User: The target is a RusA family crossover junction endodeoxyribonuclease from Acidaminococcus.

Target sequence: MSISVSREAGKWKVEIIVMGEPVAQGRPRFSHVCGHVTARDPEKSKNYKALVRSEAQRIYEMDKAFAPIEGPCYMMLTVGRSVPKSWSKKKQAMAIKGEIRPTSKPDLDNYIKGILDAINTVIVKDDSRVIGINAIKIYQTNPGVDIIITEN

Starting minibinder: MKKENEKEYKKLRKFIIKNAKERGFDKKEIKKVIKVFDEFYEWKIEKGIKFAATNLLSFDDFEWLKKKFPKPLAIQLIIFLTLYRREEIKKSQ

A model of the two together, with the target as the first chain:
């Protein structure tokens, strides 16, 4: 959807907006094939991370000087879930106003895990460089994720 | 910077009121959200931070809002700041 990059006093700031229903990191699937155990990422999680990663990679087209952030950085994540259409109009309005908040699965930590996985090596050299995270789940009429990475 | 901060403050304040009305907020609800926003603005300028769309929803902003206000009010402001940032990034594209 949208990406923004800037540098202030030698420090990077990256903003990524990905529209569409957010997908959290799913558990790996295990199967037995001819006596071997195999592990795979669920297709839904894999496809969503690929989408986020593709949007993040556009940074290199926008700023030729950009390189994956090596210094300490913070991540801000807003997870905007769609308002269930099966809810009453009154309940949908309450959700839009922030009076009802997402308390159902997927868990916020799994959204964080998927986003970090998707931007690893692209925006940050390694996700170990993220030393602080603020994240929130909310309802939005236009669902999506807003990702802000700031180098400290 | 003082004049630029006030210009952005007024712009964002109008944005919040307009979007709150569109979402069914009544006058009392709007006053509560605007009070939170005004306090947030005062806190930001006291820190000497330029008040601009690119400086909203930092890590410190989230920490301060979550600590200072009841969660429903903090969340409502975060929603409006998120919408504002999306609009401003769209304009720069």
């Amino acid at each position: 959807m949208s990406i923004s990059v800037s540098r202030e006093a030698g420090k990077w700031k990256v903003e990524i907006i990905v529209m569409g229903e957010p997908v959290a990191q799913g558990r790996p699937r295990f199967s037995h094939v001819c006596g071997h155990v195999t592990a795979r990422d669920p297709e839904k999680s894999k496809n969503y991370k690929a989408l986020v990663r593709s949007e993040a990679q556009r940074i290199y087209e926008m700023d030729k000087a950009f390189a994956p952030i090596e210094g300490p950085c913070y991540m801000m994540l807003t997870v905007g879930r769609s308002v269930p259409k099966s809810w009453s109009k009154k309940k949908q309005a309450m959700a839009i106003k922030g009076e009802i908040r997402p308390t159902s699965k997927p868990d916020l930590d799994n959204y964080i895990k998927g986003i970090l996985d998707a931007i690893n090596t692209v925006i940050v050299k390694d996700d170990s460089r993220v030393i602080g995270i603020n994240a929130i789940k909310i309802y939005q009429t236009n669902p999506g994720v807003d990702i802000i990475i700031t180098e400290n | 910077m003082k004049k630029e901060n006030e210009k952005e403050y007024k712009k964002l304040r109008k944005f919040i009121i307009k979007n709150a009305k569109e979402r069914g907020f009544d006058k009392k609800e709007i006053k509560k959200v605007i009070k939170v926003f005004d306090e947030f603005y005062e806190w930001k300028i006291e820190k000497g931070i330029k008040f601009a769309a690119t400086n909203l929803l930092s890590f410190d902003d989230f920490e301060w809002l979550k600590k200072k206000f009841p969660k429903p009010l903090a969340i409502q402001l975060i929603i409006f700041l998120t919408l504002y940032r999306r609009e401003e990034i769209k304009k720069s594209q």

All structures and outcomes here are computed predictions, not measurements.

Claim: mutating binder Lys67 to Asn leaves predicted binding about the same. True or false?

Model: True. Position 67, in the binder's third helix, makes no steady contact with the target as either residue, which probably explains why its charge is dispensable. The starting design remains the template, the best design so far and the basis for the next mutant.

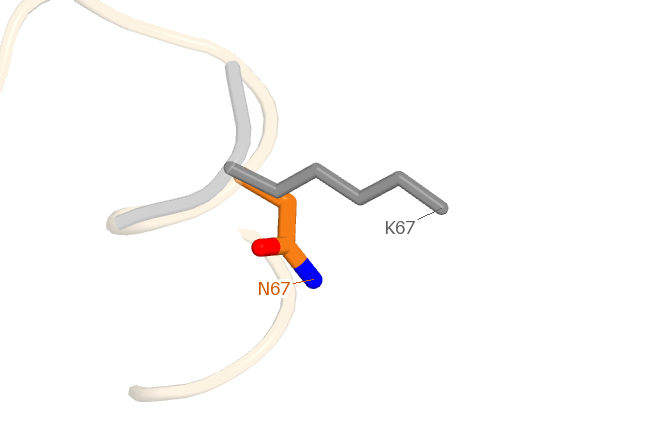
Binder Lys67 to Asn, with the old side chain gray and the new orange; target residues, blue in close-ups, are too distant to appear here. Throughout, dashed lines are the polar contacts of just the one model drawn; the text counts only contacts that most of the models share.

User: Is Arg86 to Asn a predicted improvement or a regression?

Model: A large regression. From the fourth helix, binder Arg86 lies against target Ile17 and Met19, hydrogen bonds to Gln140 and the Asn142 backbone, and forms a salt bridge with Asp146. The mutant cannot be placed reliably on the target. Short, neutral Asn presumably lacks the reach and charge for this site.

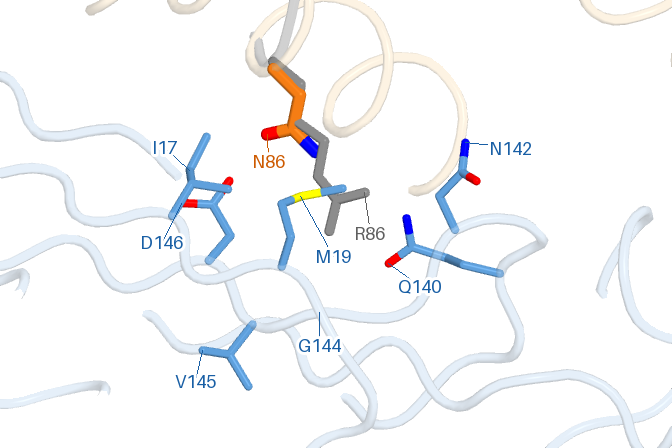
Binder Arg86 to Asn, with target Ile17, Met19, Gln140, Asn142 and Asp146.

User: Does Phe59 to Val push the expected affinity up or down?

Model: Down. In the third helix, binder Phe59 covers target Tyr74, Gly132, Ile133 and Asn134, with a backbone hydrogen bond to Asn134. Val retains only the Tyr74 contact, suggesting that a small hydrophobic side chain cannot span this patch.

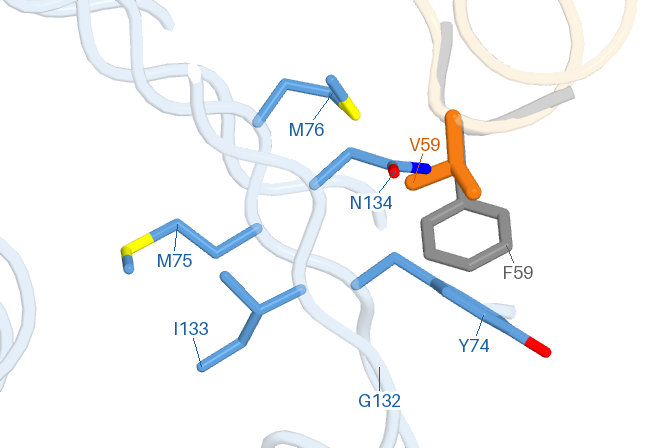
Binder Phe59 to Val, with target Tyr74, Gly132, Ile133 and Asn134.

User: For Gln93 to His, which way does modelled binding move?

Model: Neither way, so the template stays. The binder's terminal residue exchanges a hydrogen bond to the backbone of target Ile3 for packing against Met62, apparently an even trade.

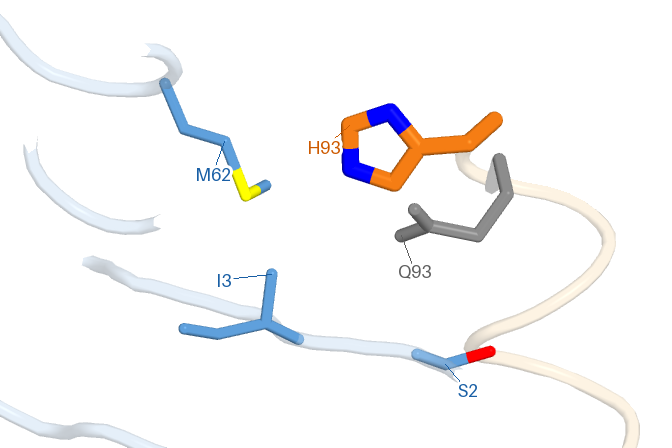
Binder Gln93 to His, with target Ser2, Ile3 and Met62.

User: Gain, loss or no change from Glu63 to Asp with Gln76 to Trp?

Model: A large predicted loss. Binder Glu63, in the third helix, hydrogen bonds to target Asn134, and binder Gln76, in the fourth, to the backbone of target Lys97. The mutant has no dependable bound arrangement. Asp may be too short or Trp too bulky, but their effects cannot be separated.

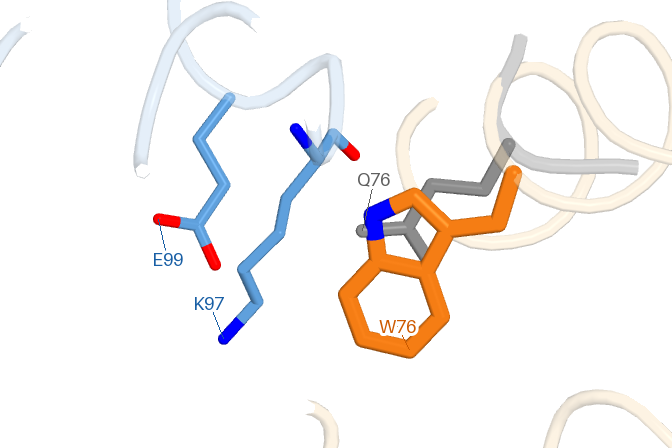
Binder Gln76 to Trp, with target Lys97 and Glu99.

User: Claim: a mutant combining Arg23 to Trp and Ile78 to Glu is predicted to bind about as well as the template. True or false?

Model: False; it is predicted to bind far worse, and its placement is uncertain. In the template, Arg23 of the first helix rests on target Ile96, while Ile78 of the fourth grazes target Ile136. A charge at a hydrophobic position could disturb the binder's own packing, though either mutation may be responsible.

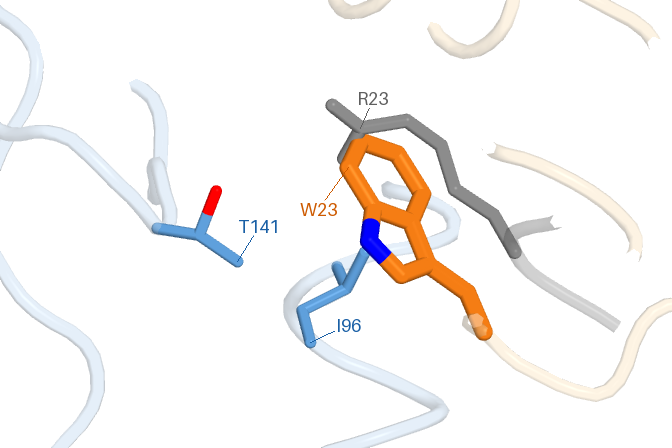
Binder Arg23 to Trp, with target Ile96 and Thr141.

User: Is Phe62 to Trp an improvement or a regression in predicted binding?

Model: An improvement, and this mutant becomes the template. In the third helix, Trp keeps the contacts Phe makes with target Met76, Asn134 and Ile136 and adds Ala135, so the larger ring seems to cover this strand better. Elsewhere, binder Thr82 now meets target Asp146, and binder Arg85 no longer sits near the like charge of target Lys13, although binder Phe59 loses its backbone hydrogen bond.

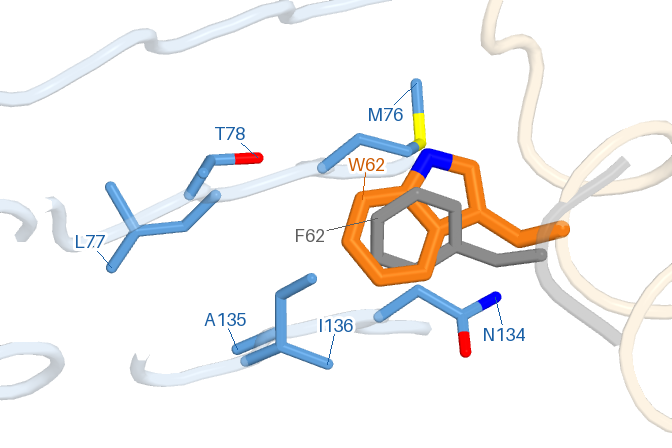
Binder Phe62 to Trp, with target Met76, Asn134, Ala135 and Ile136.

User: Would you expect Lys66 to Leu to raise or lower affinity?

Model: Lower it, according to the prediction. Binder Lys66, in the third helix, hydrogen bonds to target Asn134, which nonpolar Leu only brushes. Binder Ile75 also loses its packing against target Arg101, and binder Gln76 its bond to target Lys97. Position 66 appears to need a polar tip.

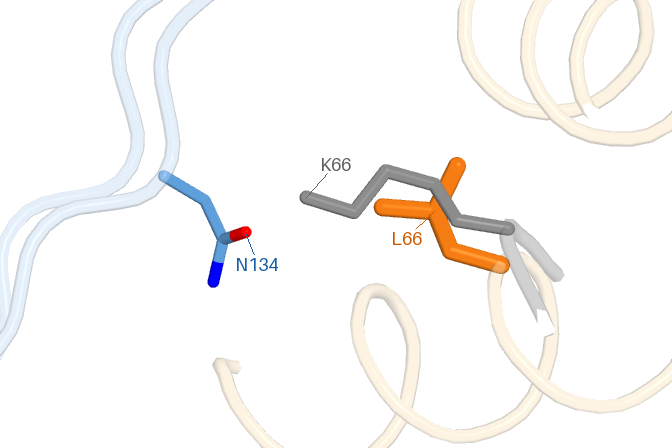
Binder Lys66 to Leu, with target Asn134.

User: On the template carrying Trp62, which direction does Arg86 to Asn take binding?

Model: Steeply downward in the prediction, again without a reliable complex. The mutation removes the side chain that ties together target Ile17, Met19, Gln140, Asn142 and Asp146, and binder Trp62 evidently cannot compensate.

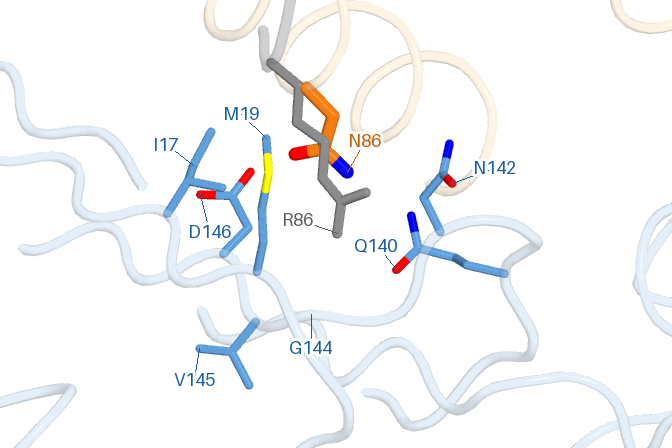
Binder Arg86 to Asn, with target Ile17, Met19, Gln140, Asn142 and Asp146.

User: Gain, loss or no change from Glu29 to Thr with Phe59 to Tyr?

Model: A predicted gain, and both mutations enter the template. Binder Glu29, in the second helix, pairs with target Lys97 but also lies near the negative Glu99; Thr has no lasting contact with either. Binder Tyr59 keeps the ring's contacts with target Tyr74, Met76, Gly132 and Asn134, dropping Ile133. Binder Ile75 loosens from target Arg101, and binder Gln76 loses its bond to target Lys97. Less repulsion or a better suited ring might help, but neither mutation can be credited alone.

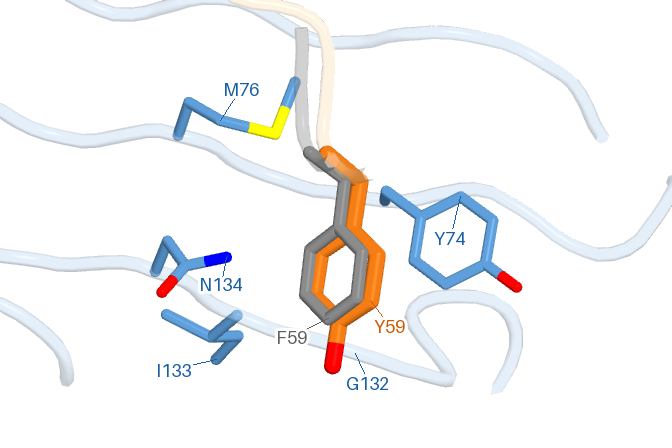
Binder Phe59 to Tyr, with target Tyr74, Met76, Gly132, Ile133 and Asn134.

User: Claim: Glu63 to Tyr with Ile75 to Gln leaves computed binding about equal. True or false?

Model: False; computed binding is far worse. Binder position 63 loses its hydrogen bond to target Asn134. In the fourth helix, Gln75 settles against target Ile136, where Ile only skims that residue and Arg101, and binder Ile89 loses touch with target Ser2 and Ser4. Both unfavorable pairs involving Glu63 hint that it matters, without isolating it.

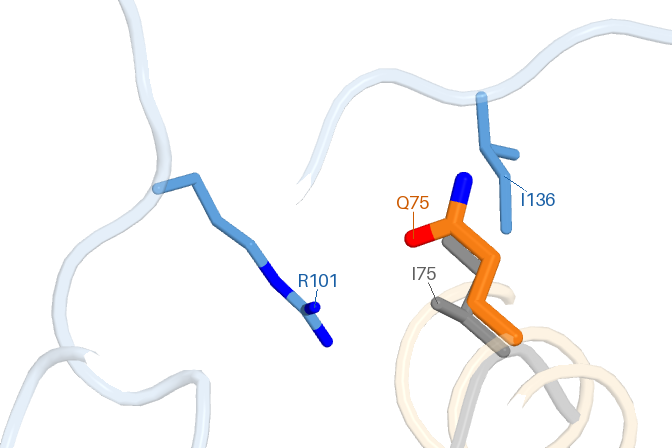
Binder Ile75 to Gln, with target Arg101 and Ile136.

User: Does Lys90 to Ala improve on the template or set it back?

Model: It sets predicted binding far back. This fourth-helix position has only glancing contact with target Ser2 before and after. Binder Leu56 loses a backbone hydrogen bond to target Lys13, but the local contacts do not explain so large an effect.

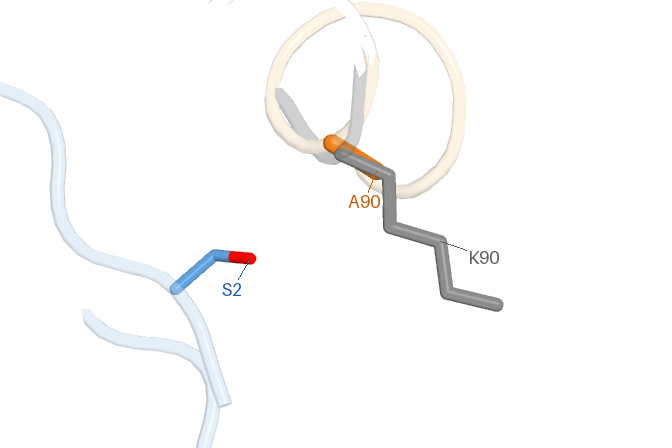
Binder Lys90 to Ala, with target Ser2.

User: What is your view of Tyr59 to His: expected affinity up or down?

Model: Far down. His keeps target Tyr74 and hydrogen bonds to Asn134, but gives up packing against Met76, Gly132 and Asn134. Binder Trp62 and Arg85 gain hydrogen bonds to target Asn134 and Ser4, respectively. Meanwhile, binder Leu56 loses its bond to target Lys13, and binder Leu57 and Arg86 their packing against target Ile148 and Asp146. New hydrogen bonds apparently cannot replace the coverage of a larger, less polar ring.

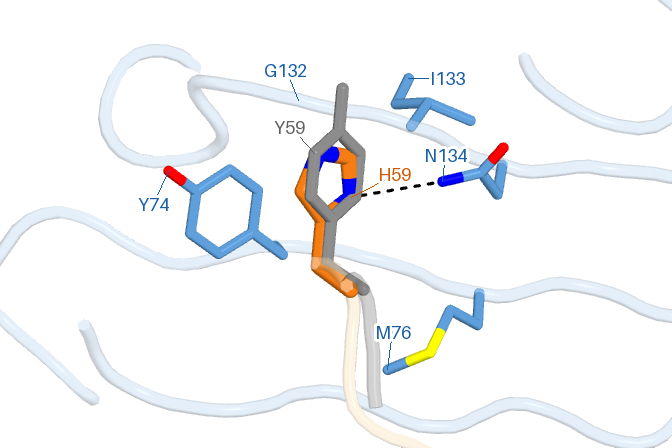
Binder Tyr59 to His, with target Tyr74, Met76, Gly132 and Asn134.

User: For Ile89 to Val, what is the direction of any predicted change?

Model: Sharply downward. In the fourth helix, binder Ile89 touches target Ser2, Ser4, Glu15 and Ile17, whereas Val reaches only Ile17. The extra carbon of Ile seems necessary to bridge these strands.

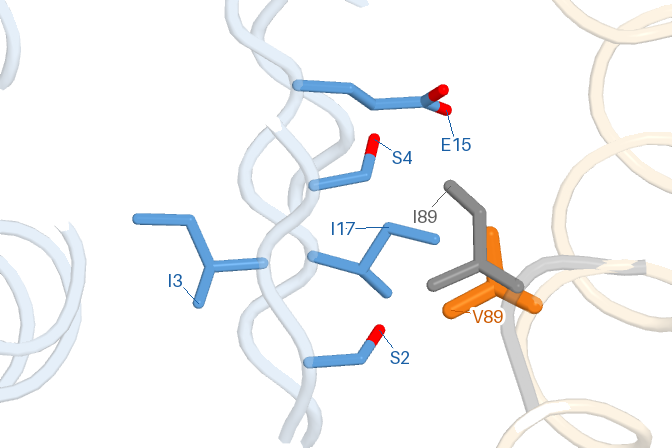
Binder Ile89 to Val, with target Ser2, Ser4, Glu15 and Ile17.

User: Gain, loss or no change from Gly24 to Trp with Arg85 to Asn?

Model: A large predicted loss, with no trustworthy placement of the mutant. Binder Gly24 sits in a loop at the edge of contact with target Lys97, while binder Arg85, in the fourth helix, lies against target Glu15 and forms a salt bridge with it. Losing that charge pair, straining the loop or both could account for the result.

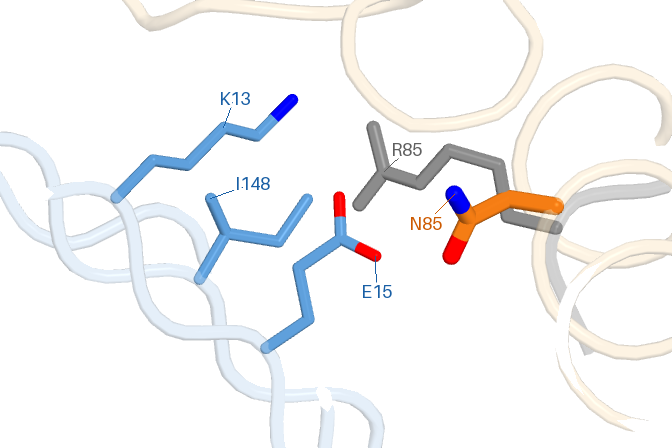
Binder Arg85 to Asn, overlaid on the template's pose, with target Lys13, Glu15 and Ile148.

User: Claim: the Arg86 to Lys mutant matches the template in predicted binding. True or false?

Model: False; it fares far worse, and no convincing complex emerges. Lys preserves the charge, so charge alone seems insufficient. The flat, branched tip of Arg is probably what lets it engage target Gln140, Asn142 and Asp146 together, which neither Lys nor Asn would readily do.

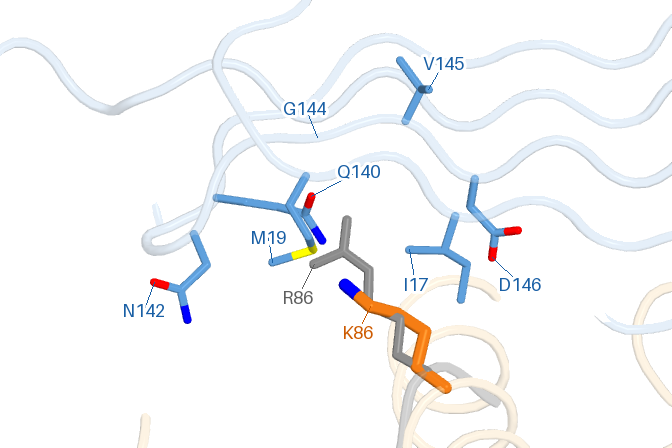
Binder Arg86 to Lys, with target Ile17, Met19, Gln140, Asn142 and Asp146.

User: In modelled binding, is Thr54 to Ser an improvement or a regression?

Model: An improvement, and Ser54 joins the template. This binder loop position makes the same backbone hydrogen bond to target Lys13 either way, so the contacts do not reveal why removing a methyl group helps.

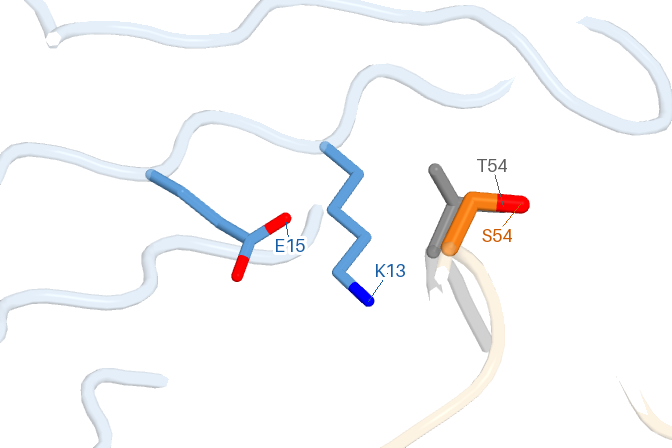
Binder Thr54 to Ser, with target Lys13 and Glu15.

User: Do you expect Arg23 to Lys to move affinity up or down?

Model: Neither, the prediction suggests, so the template keeps Arg23. Both residues lean on target Ile96, a contact that either long side chain can plausibly supply.

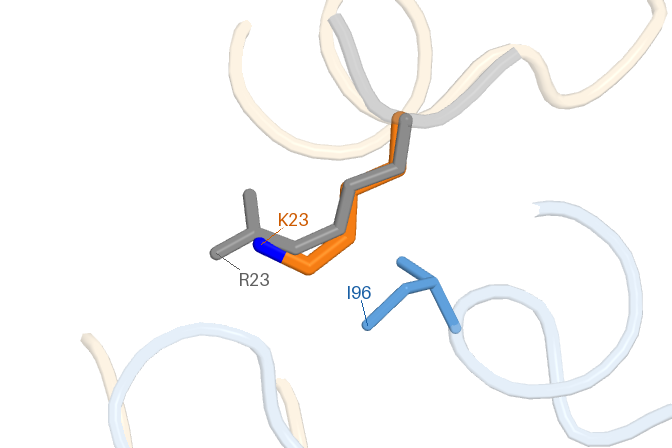
Binder Arg23 to Lys, with target Ile96.

User: Which design is best overall, and what does this target want from a binder?

Model: The best carries Glu29 to Thr, Thr54 to Ser, Phe59 to Tyr and Phe62 to Trp. It is predicted to bind far better than the start, with a confidently modelled interface.

Its sequence: MKKENEKEYKKLRKFIIKNAKERGFDKKTIKKVIKVFDEFYEWKIEKGIKFAASNLLSYDDWEWLKKKFPKPLAIQLIIFLTLYRREEIKKSQ

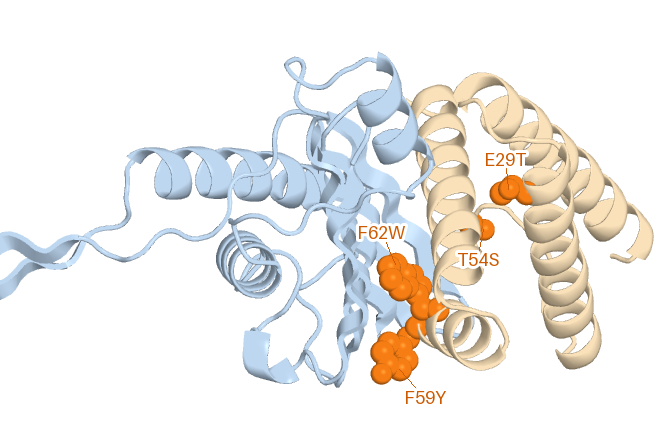
The final complex, with the target pale blue, the binder pale orange and side chains that differ from the start as orange spheres.

The predictions favor large aromatic residues on the binder's third helix, Tyr or Phe at 59 and Trp at 62, covering the target strands around Tyr74, Met76 and Ile136. Beside them, they favor hydrogen bonds to target Asn134 from binder Lys66 and, less certainly, Glu63.

On the fourth helix, they favor Arg specifically at 86, facing target Asp146 and its neighbors, and Ile at 89, spanning target Ser4, Glu15 and Ile17. The salt bridge from binder Arg85 to target Glu15 looks worth keeping, though its role is not isolated. Binder Lys90 and Ser54 are preferred for reasons the contacts leave unclear.

Binder positions 23, 67 and 93 tolerate Lys, Asn and His, respectively. The changes to avoid, by these predictions, are smaller side chains at 59 or 89, a nonpolar one at 66, and replacement of Arg86, even with another positive residue.